User: The target is a bacteriocin immunity protein from Companilactobacillus suantsaicola, possibly a single domain of it: MIKEVFMNQKEREKLMMDRLSKTYSDPEVKQDKQLSELILKAATDVDNGDDCNMVSSRLCRSMSLHAVLLNNENKSLPKAGLDLYNEIVHQKNIYDGIATAAFLSGIWFN

The starting nanobody is: QVQLVESGGGLVQAEGSLRLSCLVSGDVDDYNPMGWYRQAPGKQREFVARIFSENFIDYADSVRGRFTISKDNSKKTLYLQMGSLQPEDTAVYYCRLREDPIYWGQGTQVTVSS

The two are predicted to dock like this:
Amino acid sequence: MIKEVFMNQKEREKLMMDRLSKTYSDPEVKQDKQLSELILKAATDVDNGDDCNMVSSRLCRSMSLHAVLLNNENKSLPKAGLDLYNEIVHQKNIYDGIATAAFLSGIWFN
Amino acid sequence: QVQLVESGGGLVQAEGSLRLSCLVSGDVDDYNPMGWYRQAPGKQREFVARIFSENFIDYADSVRGRFTISKDNSKKTLYLQMGSLQPEDTAVYYCRLREDPIYWGQGTQVTVSS
Repeated sequence: MIKEVFMNQKEREKLMMDRLSKTYSDPEVKQDKQLSELILKAATDVDNGDDCNMVSSRLCRSMSLHAVLLNNENKSLPKAGLDLYNEIVHQKNIYDGIATAAFLSGIWFN
Repeated sequence: QVQLVESGGGLVQAEGSLRLSCLVSGDVDDYNPMGWYRQAPGKQREFVARIFSENFIDYADSVRGRFTISKDNSKKTLYLQMGSLQPEDTAVYYCRLREDPIYWGQGTQVTVSS
């Protein structure tokens, strides 16, 4: 069982911030200004109190679009950026599964 | 238990400079974002600057280029170097630490006269 399934909101925010900070400091990421700006925006949104899952979803969508645009120029995301994307998608899938189970459990009154 | 204590506020002429300090007491992870906010009379508290880690910094547009946030982890102190101060910078400045719960300092008054 993945420990991320049992994290509370504070723990999820700390993990997200740690991942964003690590990725932002990567030299190849720093050379990708669009990606750097996406990472800064995500960190700012979490610090402003936005829901961590919503921030992750927005970041994933923006990174996916950026990756497509890079591919049109025969470029790709830096490895640290790809690692960040994969970690966020994995976390999102865990929480989507938990939310679905909680919704189904709550359909029954009493 | 965490406490934040601001200092360095005061009265200064327009175009002047001030350096604010925020001393953190208690055990806090180095990864916790810290920031400066301000509240002018009759206005809501507004964001000024925040630091996530070294060189990972966000500024409000109104202060970008004039203010510099920094942190000295060995001294457990957050700084705000304010330059080119204008009367509209007059406010109570608050230090903020994002934790659970969020911690705020008591504030320090900055007054810029024309």

Where does it sit?

Reply: On a mostly helical face. The target's Met17, Leu20, Tyr24, Ile39, Leu40 and Ala43 form a hydrophobic patch, flanked by Lys10, Glu13, Lys14, Asp18 and Asp47. The binder's CDR2 covers the patch, while CDR1 and CDR3 meet the charges. Numbering is sequential along each chain, with no antibody scheme. All structures and binding outcomes here are predictions, with no affinity measurements behind them.

User: Take N55W with R98N. In CDR2, Asn55 grazes the target's Tyr24; in CDR3, Arg98 pairs with its Glu13 and hydrogen-bonds to its Val46 and Asp47 backbone.

Reply: Computed binding goes down. Trp55 only skims the surface, and Asn98 bonds to Asp47 but loses the Glu13 salt bridge. The missing charge may be responsible, though neither edit is isolated.

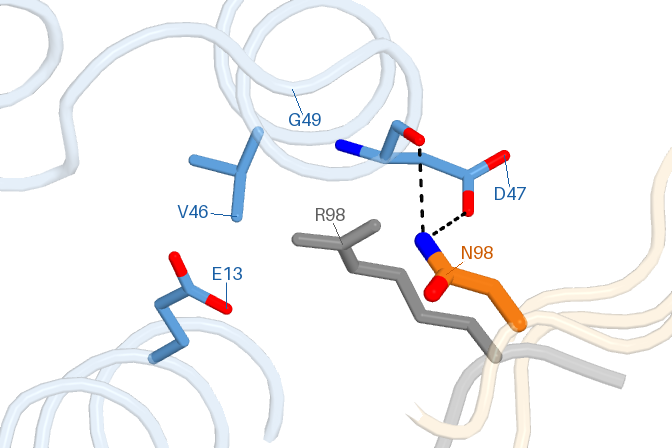
R98N beside the target's Glu13, Val46 and Asp47, with the old side chain gray, the new one orange and target residues blue. Each close-up shows one of several predicted models, with close polar atoms joined by dashes; only those that persist from model to model count as bonds in the text.

User: What about N32Y in CDR1, where Asn32 has no consistent target contact?

Reply: Computed binding is essentially unchanged. Tyr32 reaches the target's Lys10, apparently to little effect, and the parent sequence stays.

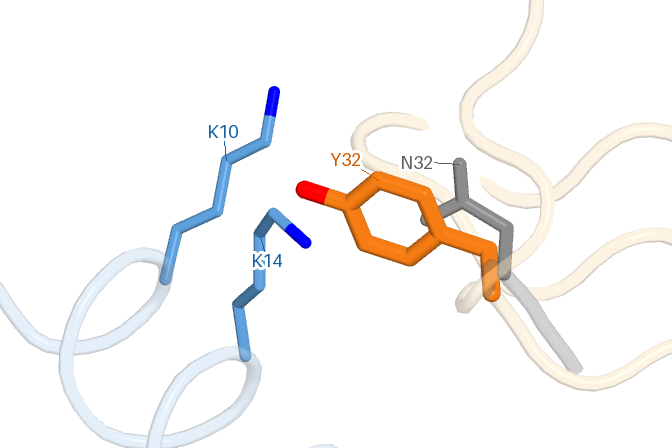
N32Y near the target's Lys10 and Lys14.

User: And F56V? This CDR2 ring lies against the target's Ser21, Tyr24, Ile39, Leu40 and Ala43.

Reply: It is computed to be very unfavorable. The mutant cannot be placed reliably on the target, perhaps because valine is too short to fill the patch.

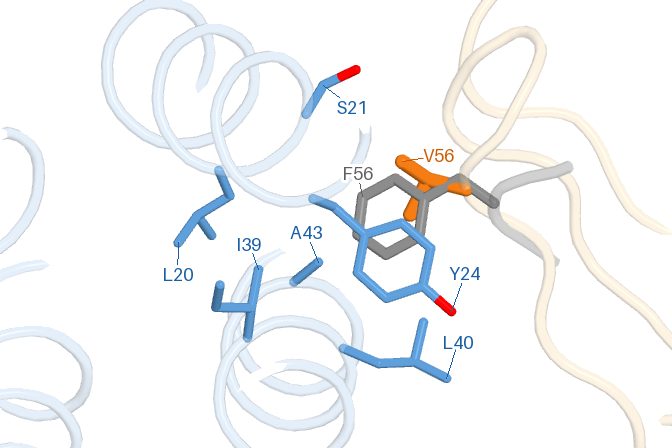
F56V with the target's Tyr24, Ile39, Leu40 and Ala43.

User: R50N and D58N are both in CDR2. Arg50 contacts the target's Thr44, Asp47 and Asn48, while Asp58 brushes its Leu40 and Thr44.

Reply: Computed binding drops sharply. Asn58 rests on Leu40, and Asn50 keeps only a hydrogen bond to Asp47. Losing arginine's salt bridge there is a plausible cause, but the edits come together.

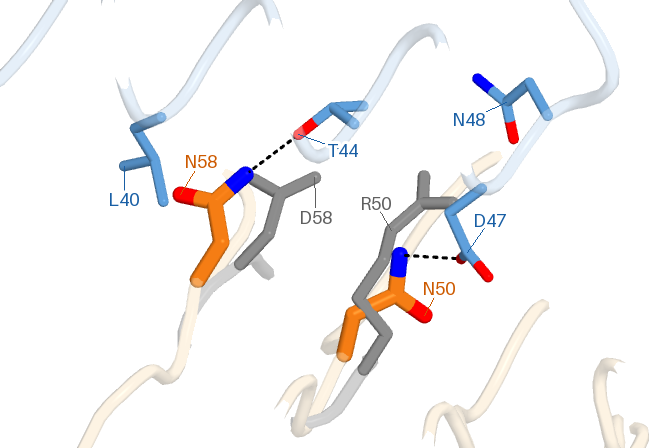
R50N and D58N with the target's Leu40, Thr44, Asp47 and Asn48.

User: How does F56L do, putting leucine where the ring meets the hydrophobic patch?

Reply: Computed binding falls a long way. Leu56 touches the target's Leu20, Tyr24 and Leu40 but misses Ser21, Ile39 and Ala43. Hydrophobicity alone seems insufficient without the ring's breadth.

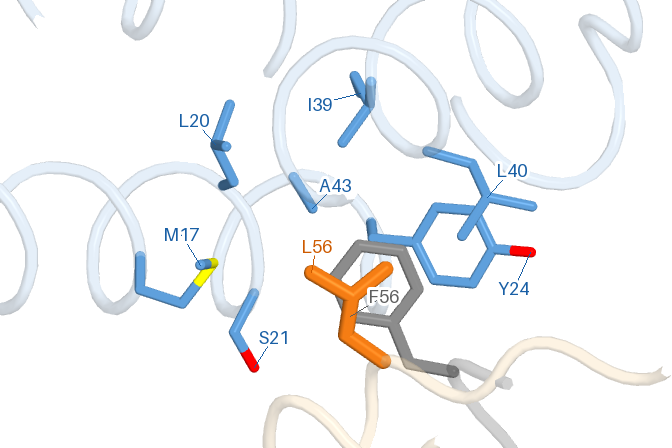
F56L among the target's Leu20, Tyr24, Ile39 and Leu40.

User: In CDR1, Pro33 sits at the fringe of the target's Met17 and Asp47. What does P33F do?

Reply: Computed binding goes up, making this mutant the parent sequence. Phe33 presses against Met17, Val46 and Asp47, probably burying surface that proline leaves open. The binder's Asp29 also gains a salt bridge to the target's Lys10.

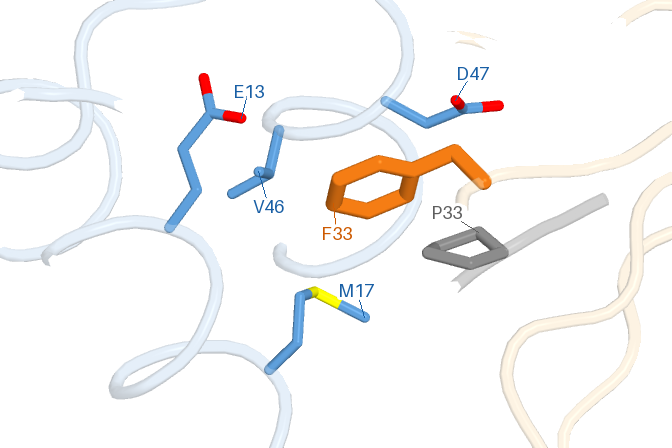
P33F beside the target's Met17, Val46 and Asp47.

User: Consider E99D with D100G in CDR3. Glu99 pairs with the target's Lys10, and Asp100 holds no lasting contact.

Reply: The pair is computed to be favorable, and both edits join the parent sequence. Asp99 keeps the salt bridge, while Gly100 grazes Lys10 and Glu13. In CDR1, Asp30 now meets the target's Lys14 and Asn32 bonds to its Asp18. Removing an acid near Glu13 may ease repulsion, though credit cannot be divided.

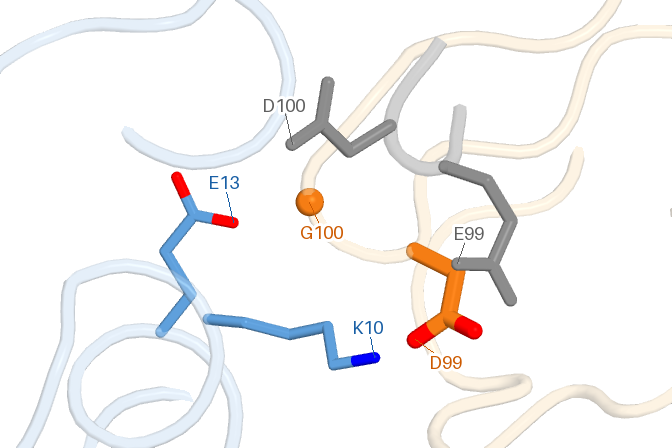
E99D and D100G near the target's Lys10 and Glu13.

User: What happens with D30N, given that Asp30 leans on the target's Lys14?

Reply: Computed binding goes down. Asn30 loses that contact, and the binder's Asn32 lets go of the target's Met17 and Asp18. A negative charge near lysine may help position CDR1.

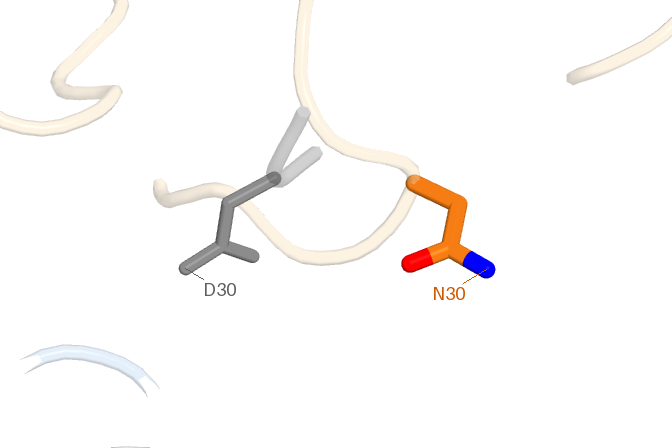
D30N with the old binder laid onto the new pose and no target residue near enough to draw.

User: What does F56V do in this parent sequence, where the ring also reaches the target's Leu20?

Reply: The edit is computed to be unfavorable. Val56 now has a discernible position against Ser21, Tyr24 and Leu40, but misses Leu20, Ile39 and Ala43, again suggesting inadequate reach.

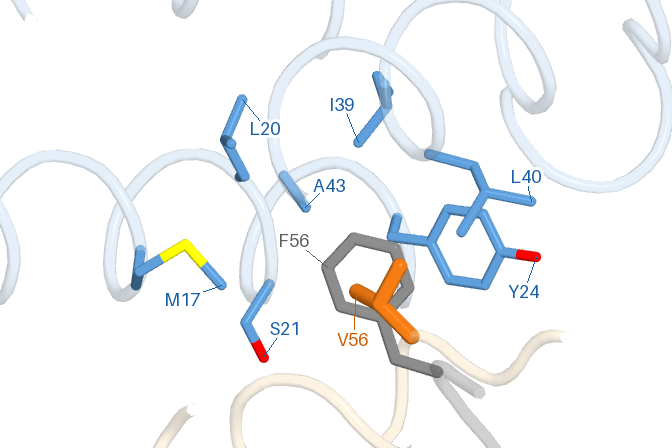
F56V with the target's Leu20, Ser21, Tyr24 and Leu40.

User: And F56L with G100S? Phe56 spans the patch, and Gly100 just brushes the target's Lys10 and Glu13.

Reply: There is a large fall in computed binding. Leu56 retains only Tyr24, Leu40 and Ala43, and Ser100 makes no sustained contact. Poorer coverage of the patch probably contributes; serine's share is uncertain.

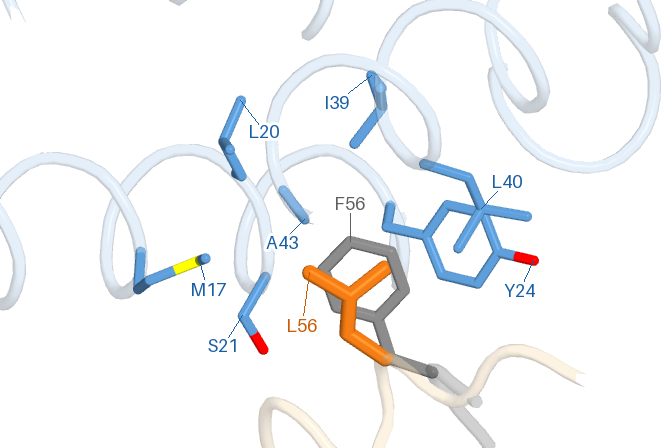
F56L against the target's Tyr24, Leu40 and Ala43.

User: How about D99S, at the salt bridge to the target's Lys10?

Reply: Computed binding declines. Ser99 hardly reaches the lysine, and several CDR1 contacts disappear. Since glutamate and aspartate both form the bridge, charge is probably what counts.

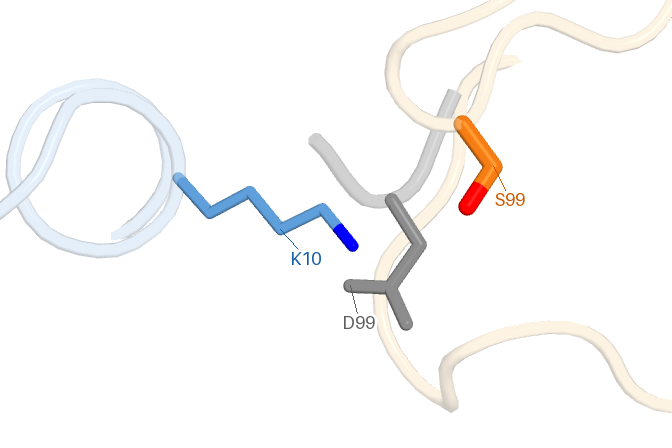
D99S beside the target's Lys10.

User: Suppose F56L is made alone now, replacing that same ring on the patch.

Reply: Here too computed binding goes down. Leu56 touches the target's Leu20, Tyr24, Leu40 and Ala43 but not Ser21 or Ile39. The drop is smaller than with G100S included, hinting that serine carries its own cost.

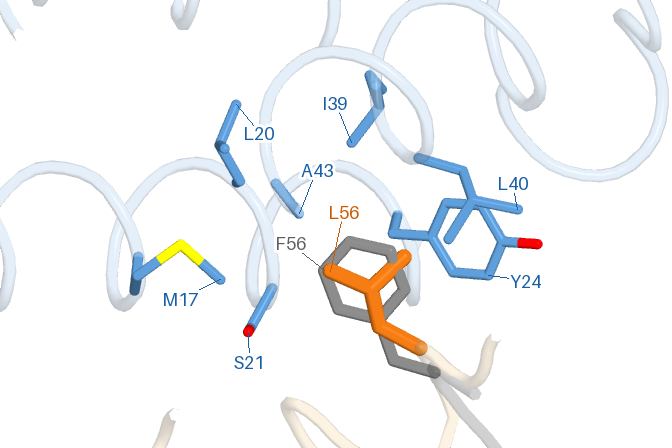
F56L with the target's Leu20, Tyr24, Leu40 and Ala43.

User: What of D30S with F33L? Asp30 touches the target's Lys14, and Phe33 its Glu13, Met17, Val46 and Asp47.

Reply: This mutant is computed to be unfavorable. Ser30 loses Lys14, while Leu33 keeps only Met17 and Asp47. Either the lost charge or the smaller side chain could be responsible.

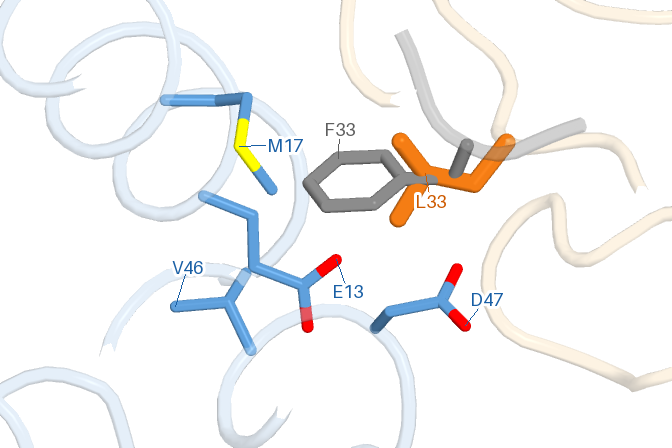
F33L with the target's Glu13, Met17, Val46 and Asp47.

User: Arg98 pairs with the target's Glu13 and bonds to its Asp47 backbone. What about R98P?

Reply: Computed binding plunges, and no dependable arrangement of the complex emerges. Proline offers neither charge nor a hydrogen-bond donor, and may also distort CDR3.

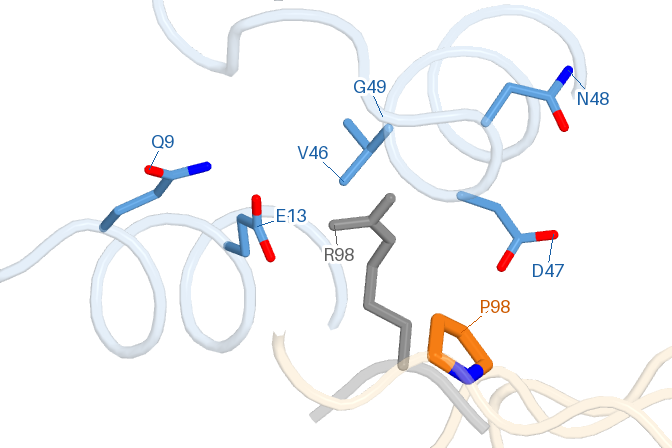
R98P near the target's Glu13, Val46 and Asp47.

User: Take D30Y with F52D. Asp30 meets the target's Lys14, while Phe52 in CDR2 covers its Met17, Ala43, Thr44 and Asp47.

Reply: Together they are computed to be highly unfavorable, leaving the binder's position uncertain. An acid on hydrophobic surface beside Asp47 is a likely problem, though Tyr30 may contribute.

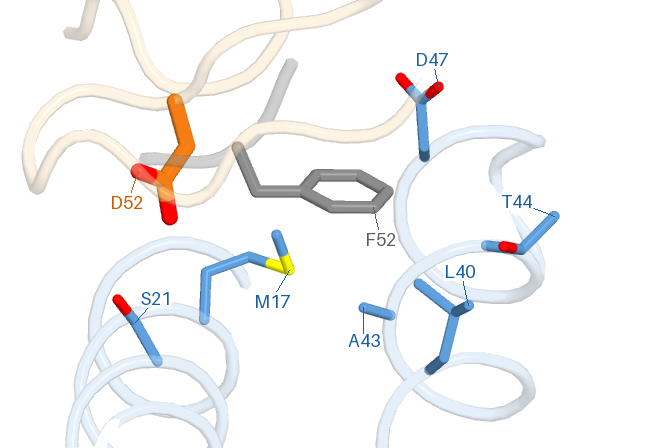
F52D with the target's Met17, Ala43, Thr44 and Asp47.

User: And F33H with F56M? One ring lies by the target's Met17, Val46 and Asp47, the other across the patch.

Reply: Computed binding goes down steeply. His33 hydrogen-bonds to Asp47 but loses Glu13 and Val46, while Met56 misses Ile39 and Leu40. The new bond seemingly cannot offset the combined loss of packing.

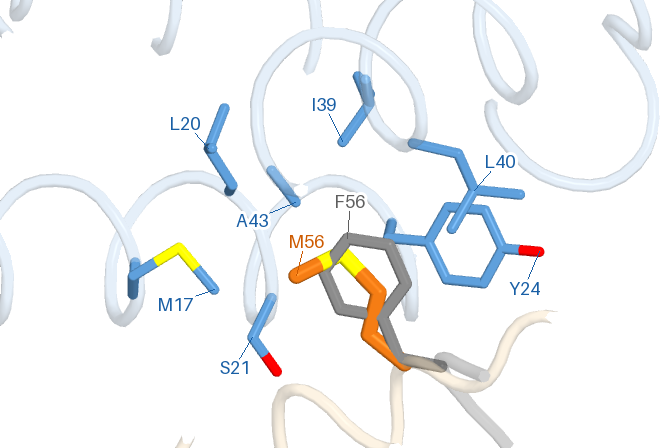
F56M among the target's Leu20, Tyr24, Ile39 and Leu40.

User: In CDR2, Ser53 lightly touches the target's Ser21. How does S53F fare?

Reply: It lowers computed binding. Phe53 reaches Ser21, Tyr24 and Leu40, but the binder shifts, and its Asp29 and Asp30 lose the target's Lys10 and Lys14. The ring probably needs more room than the original orientation allows.

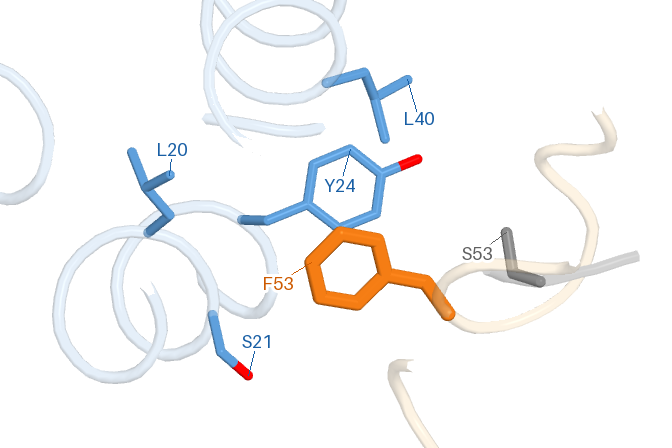
S53F near the target's Ser21, Tyr24 and Leu40, with the old binder laid onto the new pose.

User: What does N32Y do now that Asn32 touches the target's Met17 and bonds to its Asp18?

Reply: Computed binding rises, and this mutant becomes the parent sequence. Tyr32 lies against both residues and keeps a hydrogen bond to Asp18, while the binder's Ser53 bonds to the target's Ser21. The same edit made no difference earlier, so the intervening edits probably position CDR1 to use the ring.

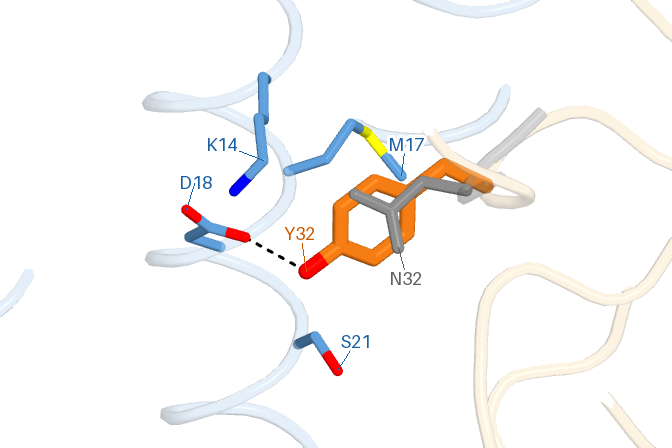
N32Y beside the target's Met17 and Asp18.

User: And N55I? Asn55 skims the target's Tyr24 and Lys30.

Reply: This edit is computed to be unfavorable. Ile55 touches the target's Ser25, and the binder's distant Arg98 loses a salt bridge to the target's Asp47. The local contacts don't explain the decline.

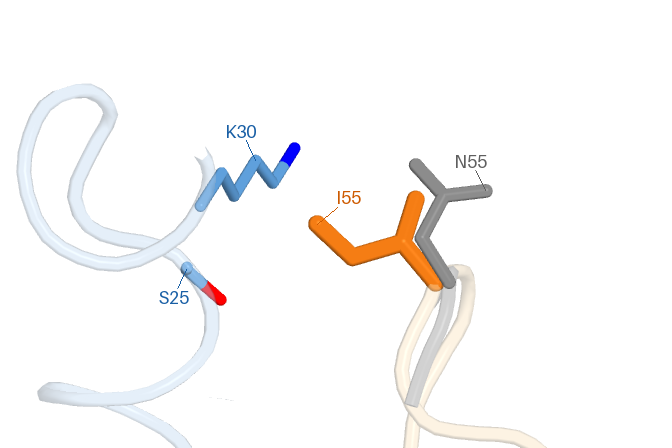
N55I near the target's Ser25 and Lys30.

User: Which design comes out best overall?

Reply: The one carrying P33F, E99D, D100G and N32Y. Its computed binding is far above the starting design's, and its interface is predicted with confidence: QVQLVESGGGLVQAEGSLRLSCLVSGDVDDYYFMGWYRQAPGKQREFVARIFSENFIDYADSVRGRFTISKDNSKKTLYLQMGSLQPEDTAVYYCRLRDGPIYWGQGTQVTVSS

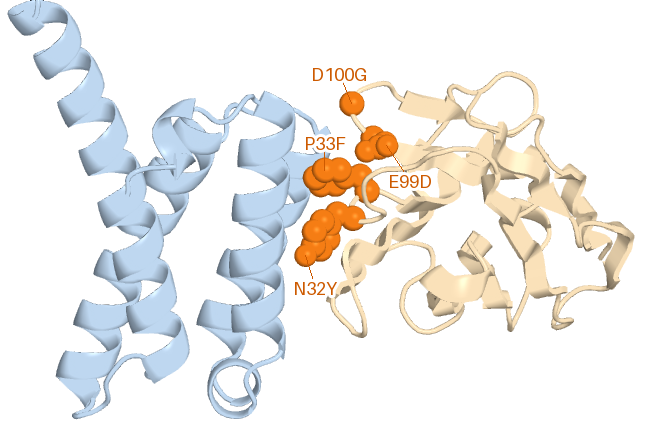
The final complex, with the target pale blue, the binder pale orange and side chains that differ from the start as orange spheres.

User: So what does this target want from a binder?

Reply: The predictions favor an aromatic core. The binder's Phe56 spans the target's patch from Leu20 to Ala43, Phe52 and Phe33 cover the surface between Met17 and Asp47, and Tyr32 meets Met17 and Asp18 once the other retained edits are present.

Around that core, they favor complementary charges: the binder's Arg50, Arg96 and Arg98 at the target's Asp47, Arg98 also at Glu13, and the binder's Asp29 and Asp99 at the target's Lys10. Binder position 30 does best as aspartate and 53 as serine, while glycine at 100 is supported mainly as part of a pair.

The predictions disfavor valine or leucine at 56, proline at 98, neutral replacements at 30 or 99, a bulky ring at 53 and isoleucine at 55. Replacing Arg50, Phe52 or Phe33 also looks costly, though that evidence comes from paired edits.